Client: What are the sequences?

Consultant: The target is a PDZ domain-containing protein from Alphaproteobacteria, possibly just one domain of it: MAPPGGAPAPVSAAAPAAAAPTGPVVDPKRLMAQASLRPRMDGLRIKGFTLAARGDGAALRAAGLQSGDVILAVNGAELNSLQGLSQLSGELSGSSAAEIRFERNGQVQTTTIRTGP

The starting binder is an antibody Fv, numbered sequentially along each chain: VH: EVQLVESGGGLVQPGGSLRLSCAASGFTFSNYAMTWVRQAPGKGLEWIGYIDTDDGSTYYASWAKSRSTISRDTSKNTVYLQMGSLRAEDMAVYYCARFFPFDEYLIYAWGQGTTVTVSS VL: AIRMTQSPSSFSASTGDRVTITCQASESIRSYLSWYQQKPGKAPKLLIYYTSLLQSGVPSRFSGSGSGTDFTLTISSLQPEDFATYYCAQGYSSSSDPVVFGGGTKVEIK

The two are predicted to dock like this:
């Protein structure tokens, strides 16, 4: 939802609204087709899902992701079960942007995937 | 809800072929890999192969590779299995199934199956 | 290719029994082992994935354990609806056949 009003009032001291997505628009159908996710296990519990690219991987690269990334959360919801993968699928196909928290080389990072105009 | 409806089973003669269809609904077809599994009467489950519904890439069990073709029609949300040179051991219930999202090994949903009988 | 061996192939049990079914892979599949239940005339359904995680709606009397090559499905107190055939399946993608089922274990009423 875009905020109401068109006044160009400066924002003073208030935190900005959620950051607009950056980067190219990625086709969510291609993105989901190019991603294979296998659980990263911590003992008997799932602690994220390791991404492997399928096909040419172009949609994943456009989203700022690569093979070896461990996907931890979508839009703040932790991915610790197969139901979490269904939620990820739904967020990618049902919204114009999705925030992904992931781990790369031991470092937690975020990217916002723009999936629509 | 996810629904998978197989059709095309029936009686075939030895040396003949089968052509099975699996109509899918309740999900975005191109987002999931789909698979065929069969079960001869009184026997266990036997994996045949799978298809990536987005680009049409297929993978087959070693025993099925020479006689089987899995294909899809994205405009109809349908997966097909063709198998030739049928023999008595090909008599089975043939299941269509869909994997979990982002997955090629965990089967989320199975169809009801369609029965192929090979006459003797 | 990876072979999956289930034992026993069948056995009889009574309601209330503790039931143990084993599955052995010919090489390590880490924890990529699932269990399916099939009742007569029905399609299989997923019970357990990644060795020990219960699929939604599966009763807690079912449990799975193991790693590497040796895996176990346990039903702590058999119920009338549990008389069925159980299949393990491996999903470790290092082989030419990415989905391989075990031969099945039929649990029959005594």
């Amino acid at each position: 939802m875009a905020p109401p009003g068109g006044a160009p009032a400066p924002v003073s001291a208030a935190a900005p609204a959620a950051a607009a997505p950056t980067g190219p628009v990625v086709d969510p159908k291609r993105l989901m087709a190019q991603a294979s996710l296998r659980p990263r296990m911590d003992g008997l519990r799932i602690k994220g899902f390791t991404l492997a690219a399928r096909g040419d991987g172009a949609a994943l690269r456009a989203a700022g992701l690569q093979s070896g990334d461990v996907i931890l959360a979508v839009n703040g919801a932790e991915l610790n079960s197969l139901q979490g993968l269904s939620q990820l699928s739904g967020e990618l196909s049902g919204s114009s942007a999705a925030e992904i928290r992931f781990e790369r080389n031991g470092q937690v990072q975020t990217t916002t995937i723009r999936t629509g105009p | 809800e996810v629904q998978l409806v197989e059709s095309g089973g029936g009686l075939v003669q030895p040396g003949g072929s089968l052509r099975l269809s699996c109509a899918a609904s309740g999900f975005t077809f191109s987002n999931y890999a789909m698979t065929w599994v069969r079960q001869a009467p009184g026997k266990g489950l036997e994996w045949i192969g799978y298809i990536d519904t987005d680009d049409g890439s297929t993978y087959y069990a070693s025993w099925a590779k020479s006689r089987s073709t899995i294909s899809r029609d994205t405009s109809k949300n349908t997966v097909y299995l063709q198998m030739g040179s049928l023999r008595a051991e090909d008599m089975a219930v043939y299941y269509c199934a869909r994997f979990f999202p982002f997955d090629e090994y965990l089967i989320y949903a199975w169809g009801q199956g369609t029965t192929v009988t090979v006459s003797s | 290719a990876i072979r999956m061996t289930q034992s026993p192939s069948s056995f009889s049990a009574s309601t209330g029994d503790r039931v143990t079914i084993t599955c052995q892979a010919s090489e390590s599949i880490r924890s990529y082992l699932s269990w399916y239940q099939q009742k007569p005339g029905k399609a299989p359904k997923l019970l357990i994935y990644y060795t020990s995680l219960l699929q939604s709606g599966v009763p807690s009397r079912f449990s799975g354990s193991g790693s590497g090559t040796d895996f176990t499905l346990t039903i702590s107190s058999l119920q009338p609806e549990d008389f069925a055939t159980y299949y393990c399946a491996q999903g470790y993608s290092s082989s030419s056949d990415p989905v391989v089922f075990g031969g099945g274990t039929k649990v029959e009423i005594k």

Client: Where does it sit?

Consultant: It covers target helices bearing K29, M32, A33 and L82 to S89, and a strand running from A35 to P39. Heavy-chain CDR-H3 reaches between them, while the light chain meets target R38, P39, M41, I46 and L82. All structures and binding effects here are predictions, not measurements, and may be mistaken.

Client: What happens with heavy-chain F102I/Y108D?

Consultant: The pair is predicted to be severely damaging. In CDR-H3, F102 nestles among target M32, A35, L37, L85, L88 and S89, and forms a backbone-to-backbone hydrogen bond with L37. Y108 has no lasting target contact. The candidate cannot be placed reliably. Isoleucine may fill that hydrophobic pocket poorly, though the new aspartate could also contribute.

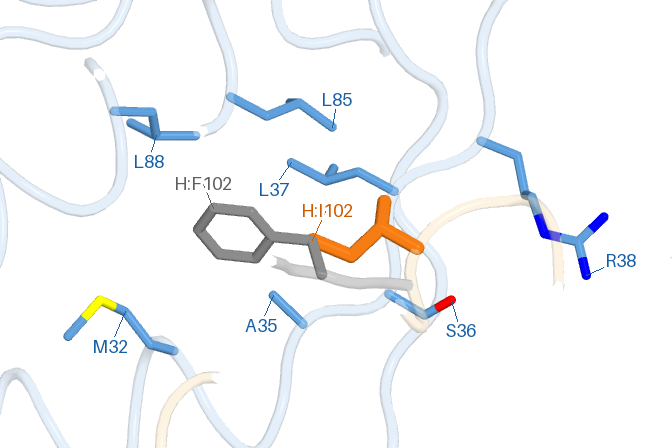
Heavy-chain F102I overlaid on the earlier pose near target M32, L37, L85 and L88, with the old side chain gray, the new one orange and target residues blue. Only one of the repeated predictions is pictured each time, with dashes for its possible hydrogen bonds; the text goes by what most predictions agree on, which may be fewer bonds.

Client: How does heavy-chain F100W with light-chain S31I fare?

Consultant: It ranks higher and becomes the baseline. In CDR-H3, the larger tryptophan keeps phenylalanine's contact with target L82 and extends to Q83. In CDR-L1, isoleucine reaches target M41, where serine had no steady partner. Hydrogen bonds also appear from heavy-chain Y32 to target S89 and from light-chain Y49 to the target's L82 backbone. Extra nonpolar coverage plausibly helps, but neither mutation can be credited alone.

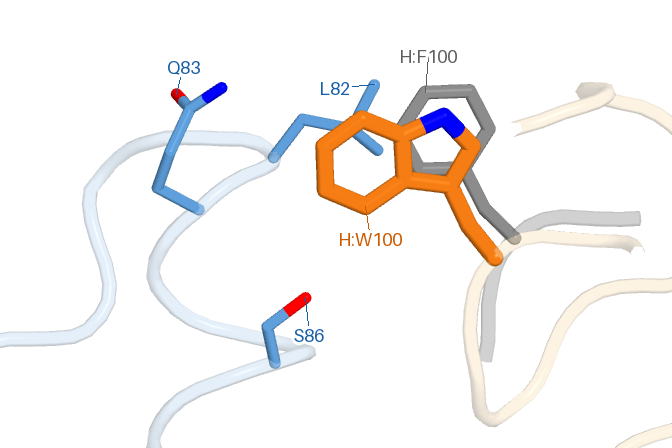
Heavy-chain F100W beside target L82, Q83 and S86.

Client: And heavy-chain S30G with light-chain I31M?

Consultant: The modelled interface deteriorates sharply. Glycine in CDR-H1 only grazes target K29, which serine rested against, and the more flexible methionine loses isoleucine's contact with target M41. Heavy-chain D54 gains a salt bridge to target K29, but contacts with target Q83, I46 and R38 go, suggesting a wider loosening. The baseline stays.

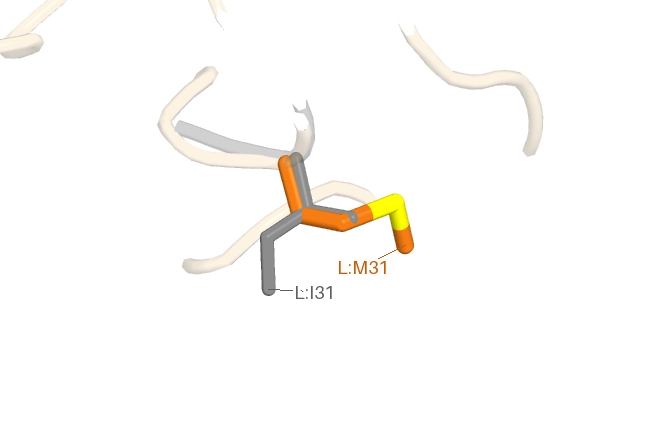
Light-chain I31M, with the old binder overlaid on the new pose and no target residue near enough to draw.

Client: What about light-chain Y49W/Y50R?

Consultant: That is predicted to be strongly deleterious, and no trustworthy pose emerges. In the baseline, framework Y49 lies against target L82 and hydrogen-bonds to its backbone, while Y50 in CDR-L2 covers target P39 and I46. Tryptophan lacks the hydroxyl, and arginine brings charge to a nonpolar patch near target R38. Either could be responsible.

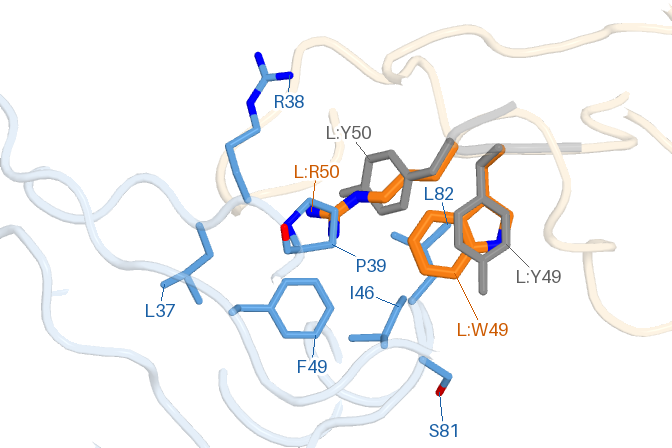
Light-chain Y49W/Y50R overlaid on the earlier pose near target R38, P39, I46 and L82.

Client: What does heavy-chain Y32L/F102M do?

Consultant: It ranks far lower. Leucine in CDR-H1 cannot make tyrosine's hydrogen bond to target S89. The binder adopts a different pose, with methionine against target R38 instead of inside the pocket. A flexible chain may anchor the loop less well than a ring.

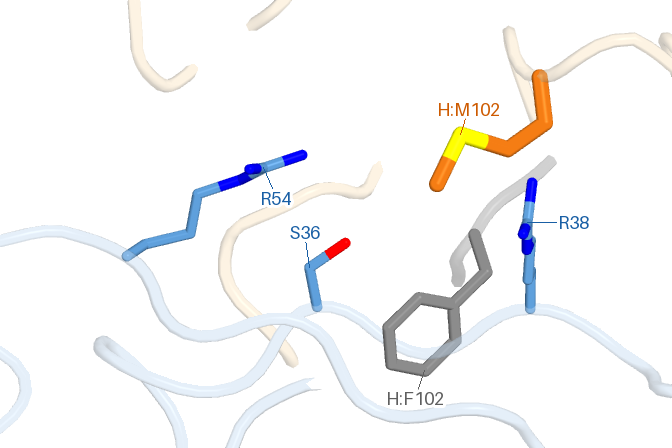
Heavy-chain F102M near target S36, R38 and R54, with the old binder overlaid on the new pose.

Client: How about heavy-chain D55G/E104P?

Consultant: This pair is predicted to be beneficial and is carried forward. Position 55 in CDR-H2 has no steady target contact before or after. In CDR-H3, proline gives up glutamate's salt bridge to target R54 and simply leans against it. Heavy-chain D52 now pairs with that arginine and touches target A33, and heavy-chain T53 hydrogen-bonds to the target's K29 backbone. The recently gained links from heavy-chain Y32 to target S89 and to target Q83 and M41 drop away. Glycine and proline may favor better-fitting loop shapes, though their shares are unclear.

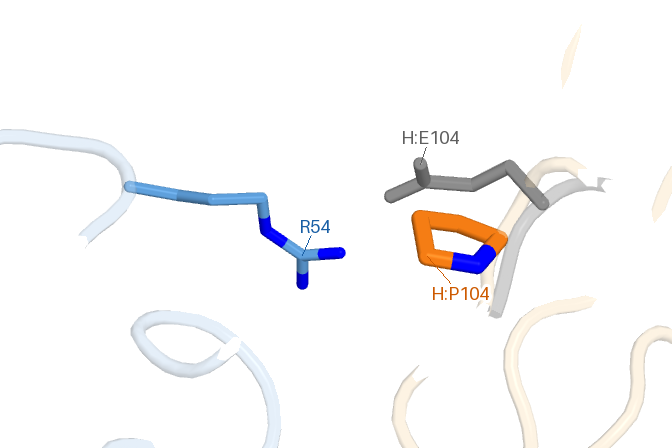
Heavy-chain E104P beside target R54.

Client: What comes of light-chain Y32K/Y92W?

Consultant: They are predicted to be very damaging. Y32 in CDR-L1 lies against target R38, and Y92 in CDR-L3 just brushes it; the candidate has no dependable pose. Aromatic rings suit an arginine's flat, charged end, whereas lysine could repel it. The bulkier tryptophan might also crowd the site.

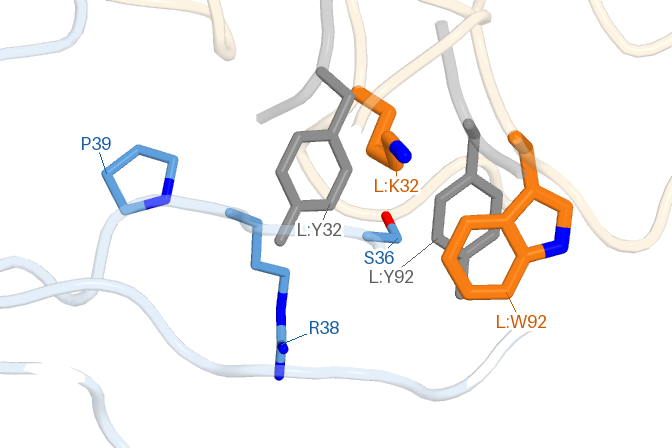
Light-chain Y32K/Y92W near target S36, R38 and P39.

Client: And heavy-chain Y105F with light-chain G91E?

Consultant: The candidate ranks lower. In the baseline, Y105 in CDR-H3 rests on target R38, and the backbone of G91 in CDR-L3 hydrogen-bonds to it. Both replacements only skim that arginine, so the added negative charge yields no salt bridge. Heavy-chain D52 and T53 also lose their contacts with target A33.

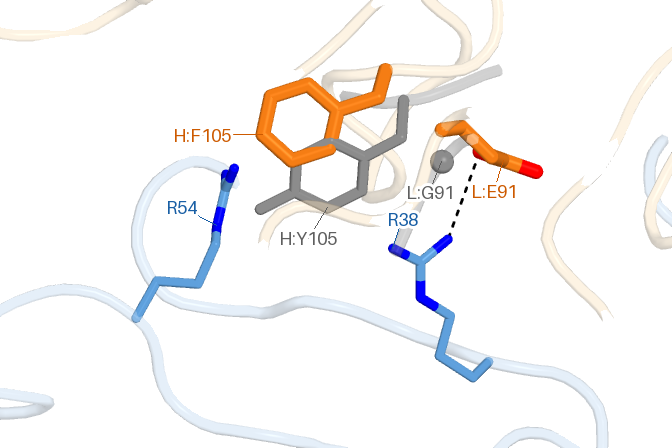
Heavy-chain Y105F and light-chain G91E near target R38 and R54.

Client: Where does heavy-chain D52N/P101S land?

Consultant: It ranks far lower than the baseline. Asparagine in CDR-H2 still touches target A33 but, being uncharged, loses the salt bridge to target R54. Proline in CDR-H3 sits against target L85, S86 and S89, whereas serine scarcely reaches S86. Heavy-chain F102 also loses a contact with target L92, so proline may help position its neighbor.

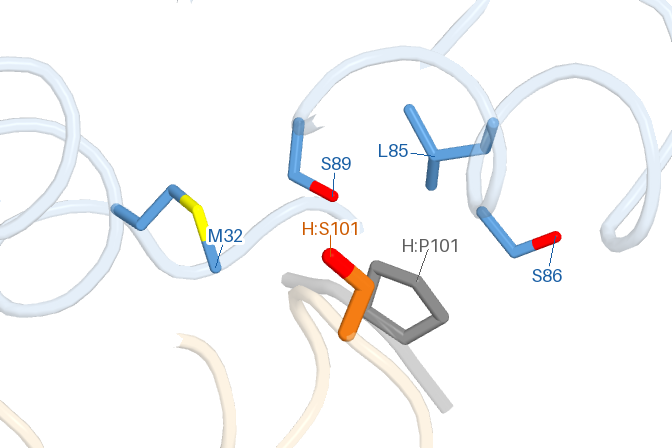
Heavy-chain P101S near target M32, L85, S86 and S89.

Client: What about light-chain Y49F/G91E?

Consultant: The modelled interface deteriorates. Phenylalanine still meets target L82, and position 91 keeps its backbone hydrogen bond to target R38, so the contacts do not explain the decline. G91E has now appeared in two lower-ranking candidates, which casts suspicion on it without isolating it.

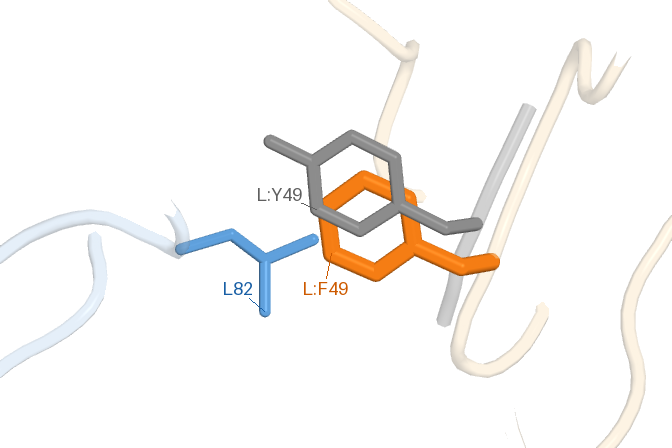
Light-chain Y49F beside target L82.

Client: How does heavy-chain D54P/F102L do?

Consultant: It is predicted to be highly deleterious. Leucine preserves the backbone hydrogen bond to target L37 and some pocket contacts, but no longer reaches target A35, L85 or L92. Proline in CDR-H2 has only a glancing contact with target A33, which aspartate lay against. An underfilled pocket is a plausible cause, as is a distorted loop.

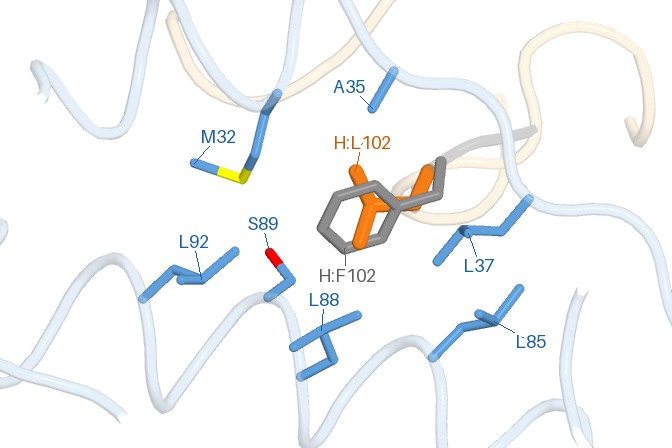
Heavy-chain F102L among target M32, A35, L37, L85, L88, S89 and L92.

Client: And heavy-chain D52R/Y105F?

Consultant: The modelled interface improves greatly, and this becomes the baseline. Arginine hydrogen-bonds to the target's A33 backbone, although it replaces the salt bridge to target R54 with a nearby like charge. Phenylalanine has no steady target contact, where tyrosine touched R38. Heavy-chain Y32 regains its hydrogen bond to target S89, and heavy-chain D103 forms one with target S36, while heavy-chain T53 and D54 lose their links to target K29 and A33.

The new hydrogen bonds may outweigh the repulsion, but these contacts do not fully explain so large a gain. Y105F also appeared in a lower-ranking candidate, so its effect remains uncertain.

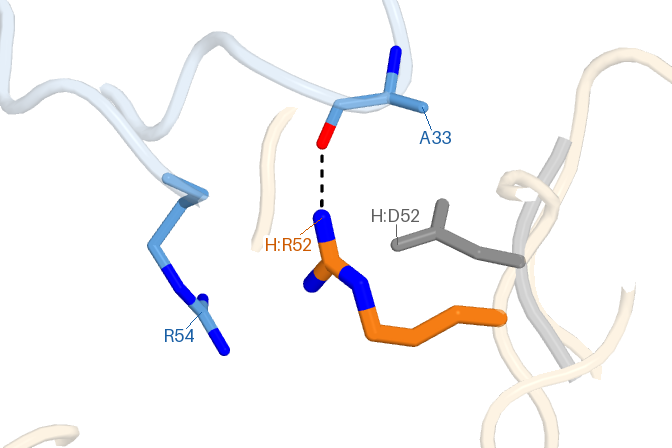
Heavy-chain D52R beside target A33 and R54.

Client: What happens with heavy-chain Y50H/F102Y?

Consultant: The candidate ranks much lower and has no reliable pose. Heavy-chain Y50 in CDR-H2 makes no steady target contact, though it could support the loops. Tyrosine at 102 would bring a polar hydroxyl into a largely hydrophobic pocket, which may be costly.

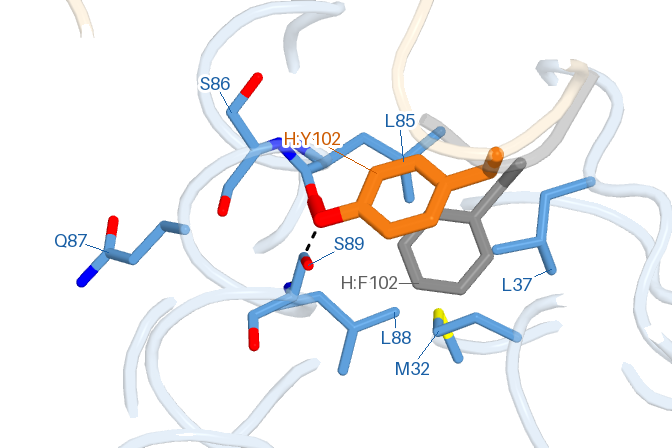
Heavy-chain F102Y near target M32, L37, L85, L88 and S89.

Client: And heavy-chain R52F/F102W?

Consultant: That is predicted to be severely damaging. The pose changes, and phenylalanine at 52 lands on target P39 and L85, without arginine's bond to the A33 backbone. Tryptophan still contacts much of the pocket and reaches target L31 and L92, but loses L85 and S89, and its hydrogen bond is to the backbone of A35 instead of L37. The larger ring may not fit the original arrangement.

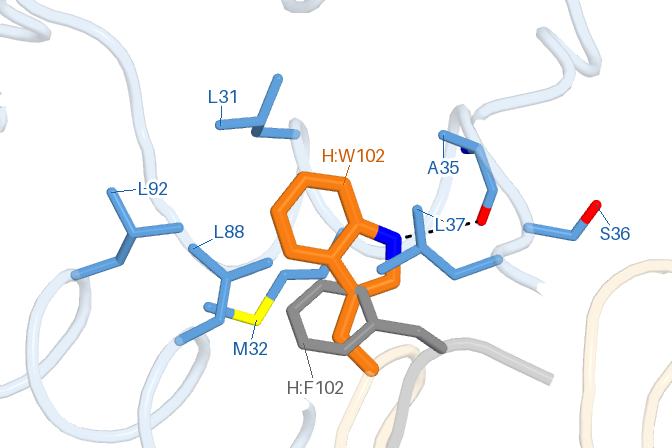
Heavy-chain F102W near target L31, M32, A35, L37, L88 and L92.

Client: Which design comes out best?

Consultant: The one carrying heavy-chain D52R/D55G/F100W/E104P/Y105F and light-chain S31I. It ranks far higher than the start, with a confidently predicted interface: VH: EVQLVESGGGLVQPGGSLRLSCAASGFTFSNYAMTWVRQAPGKGLEWIGYIRTDGGSTYYASWAKSRSTISRDTSKNTVYLQMGSLRAEDMAVYYCARFWPFDPFLIYAWGQGTTVTVSS VL: AIRMTQSPSSFSASTGDRVTITCQASESIRIYLSWYQQKPGKAPKLLIYYTSLLQSGVPSRFSGSGSGTDFTLTISSLQPEDFATYYCAQGYSSSSDPVVFGGGTKVEIK

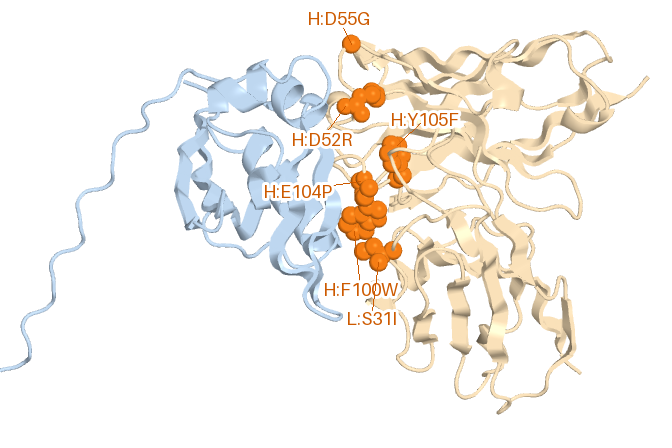
The final complex, with the target pale blue, the binder pale orange and side chains that differ from the start as orange spheres.

Client: So what does this target want from a binder?

Consultant: The predictions favor phenylalanine at heavy-chain 102, filling the pocket of target M32, A35, L37, L85 and L88 while its backbone pairs with L37. Around it, they favor heavy-chain tryptophan at 100 against target L82 and Q83, and prolines at 101 and 104 against target L85. In the light chain, they favor isoleucine at 31 on target M41, and tyrosines at 32, 49 and 50 over target R38, P39, I46 and L82.

The favored polar contacts run from heavy-chain Y32 to target S89, heavy-chain R52 to the target's A33 backbone, and heavy-chain D103 to target S36 and R54. Target R54 is paired with an acidic residue in each baseline, but which residue supplies the charge can vary.

The predictions argue against replacing heavy-chain F102, putting positive charges at light-chain 32 or 50, or adding glutamate at light-chain 91. Since every mutation comes with a partner, these preferences are inferences from pairs.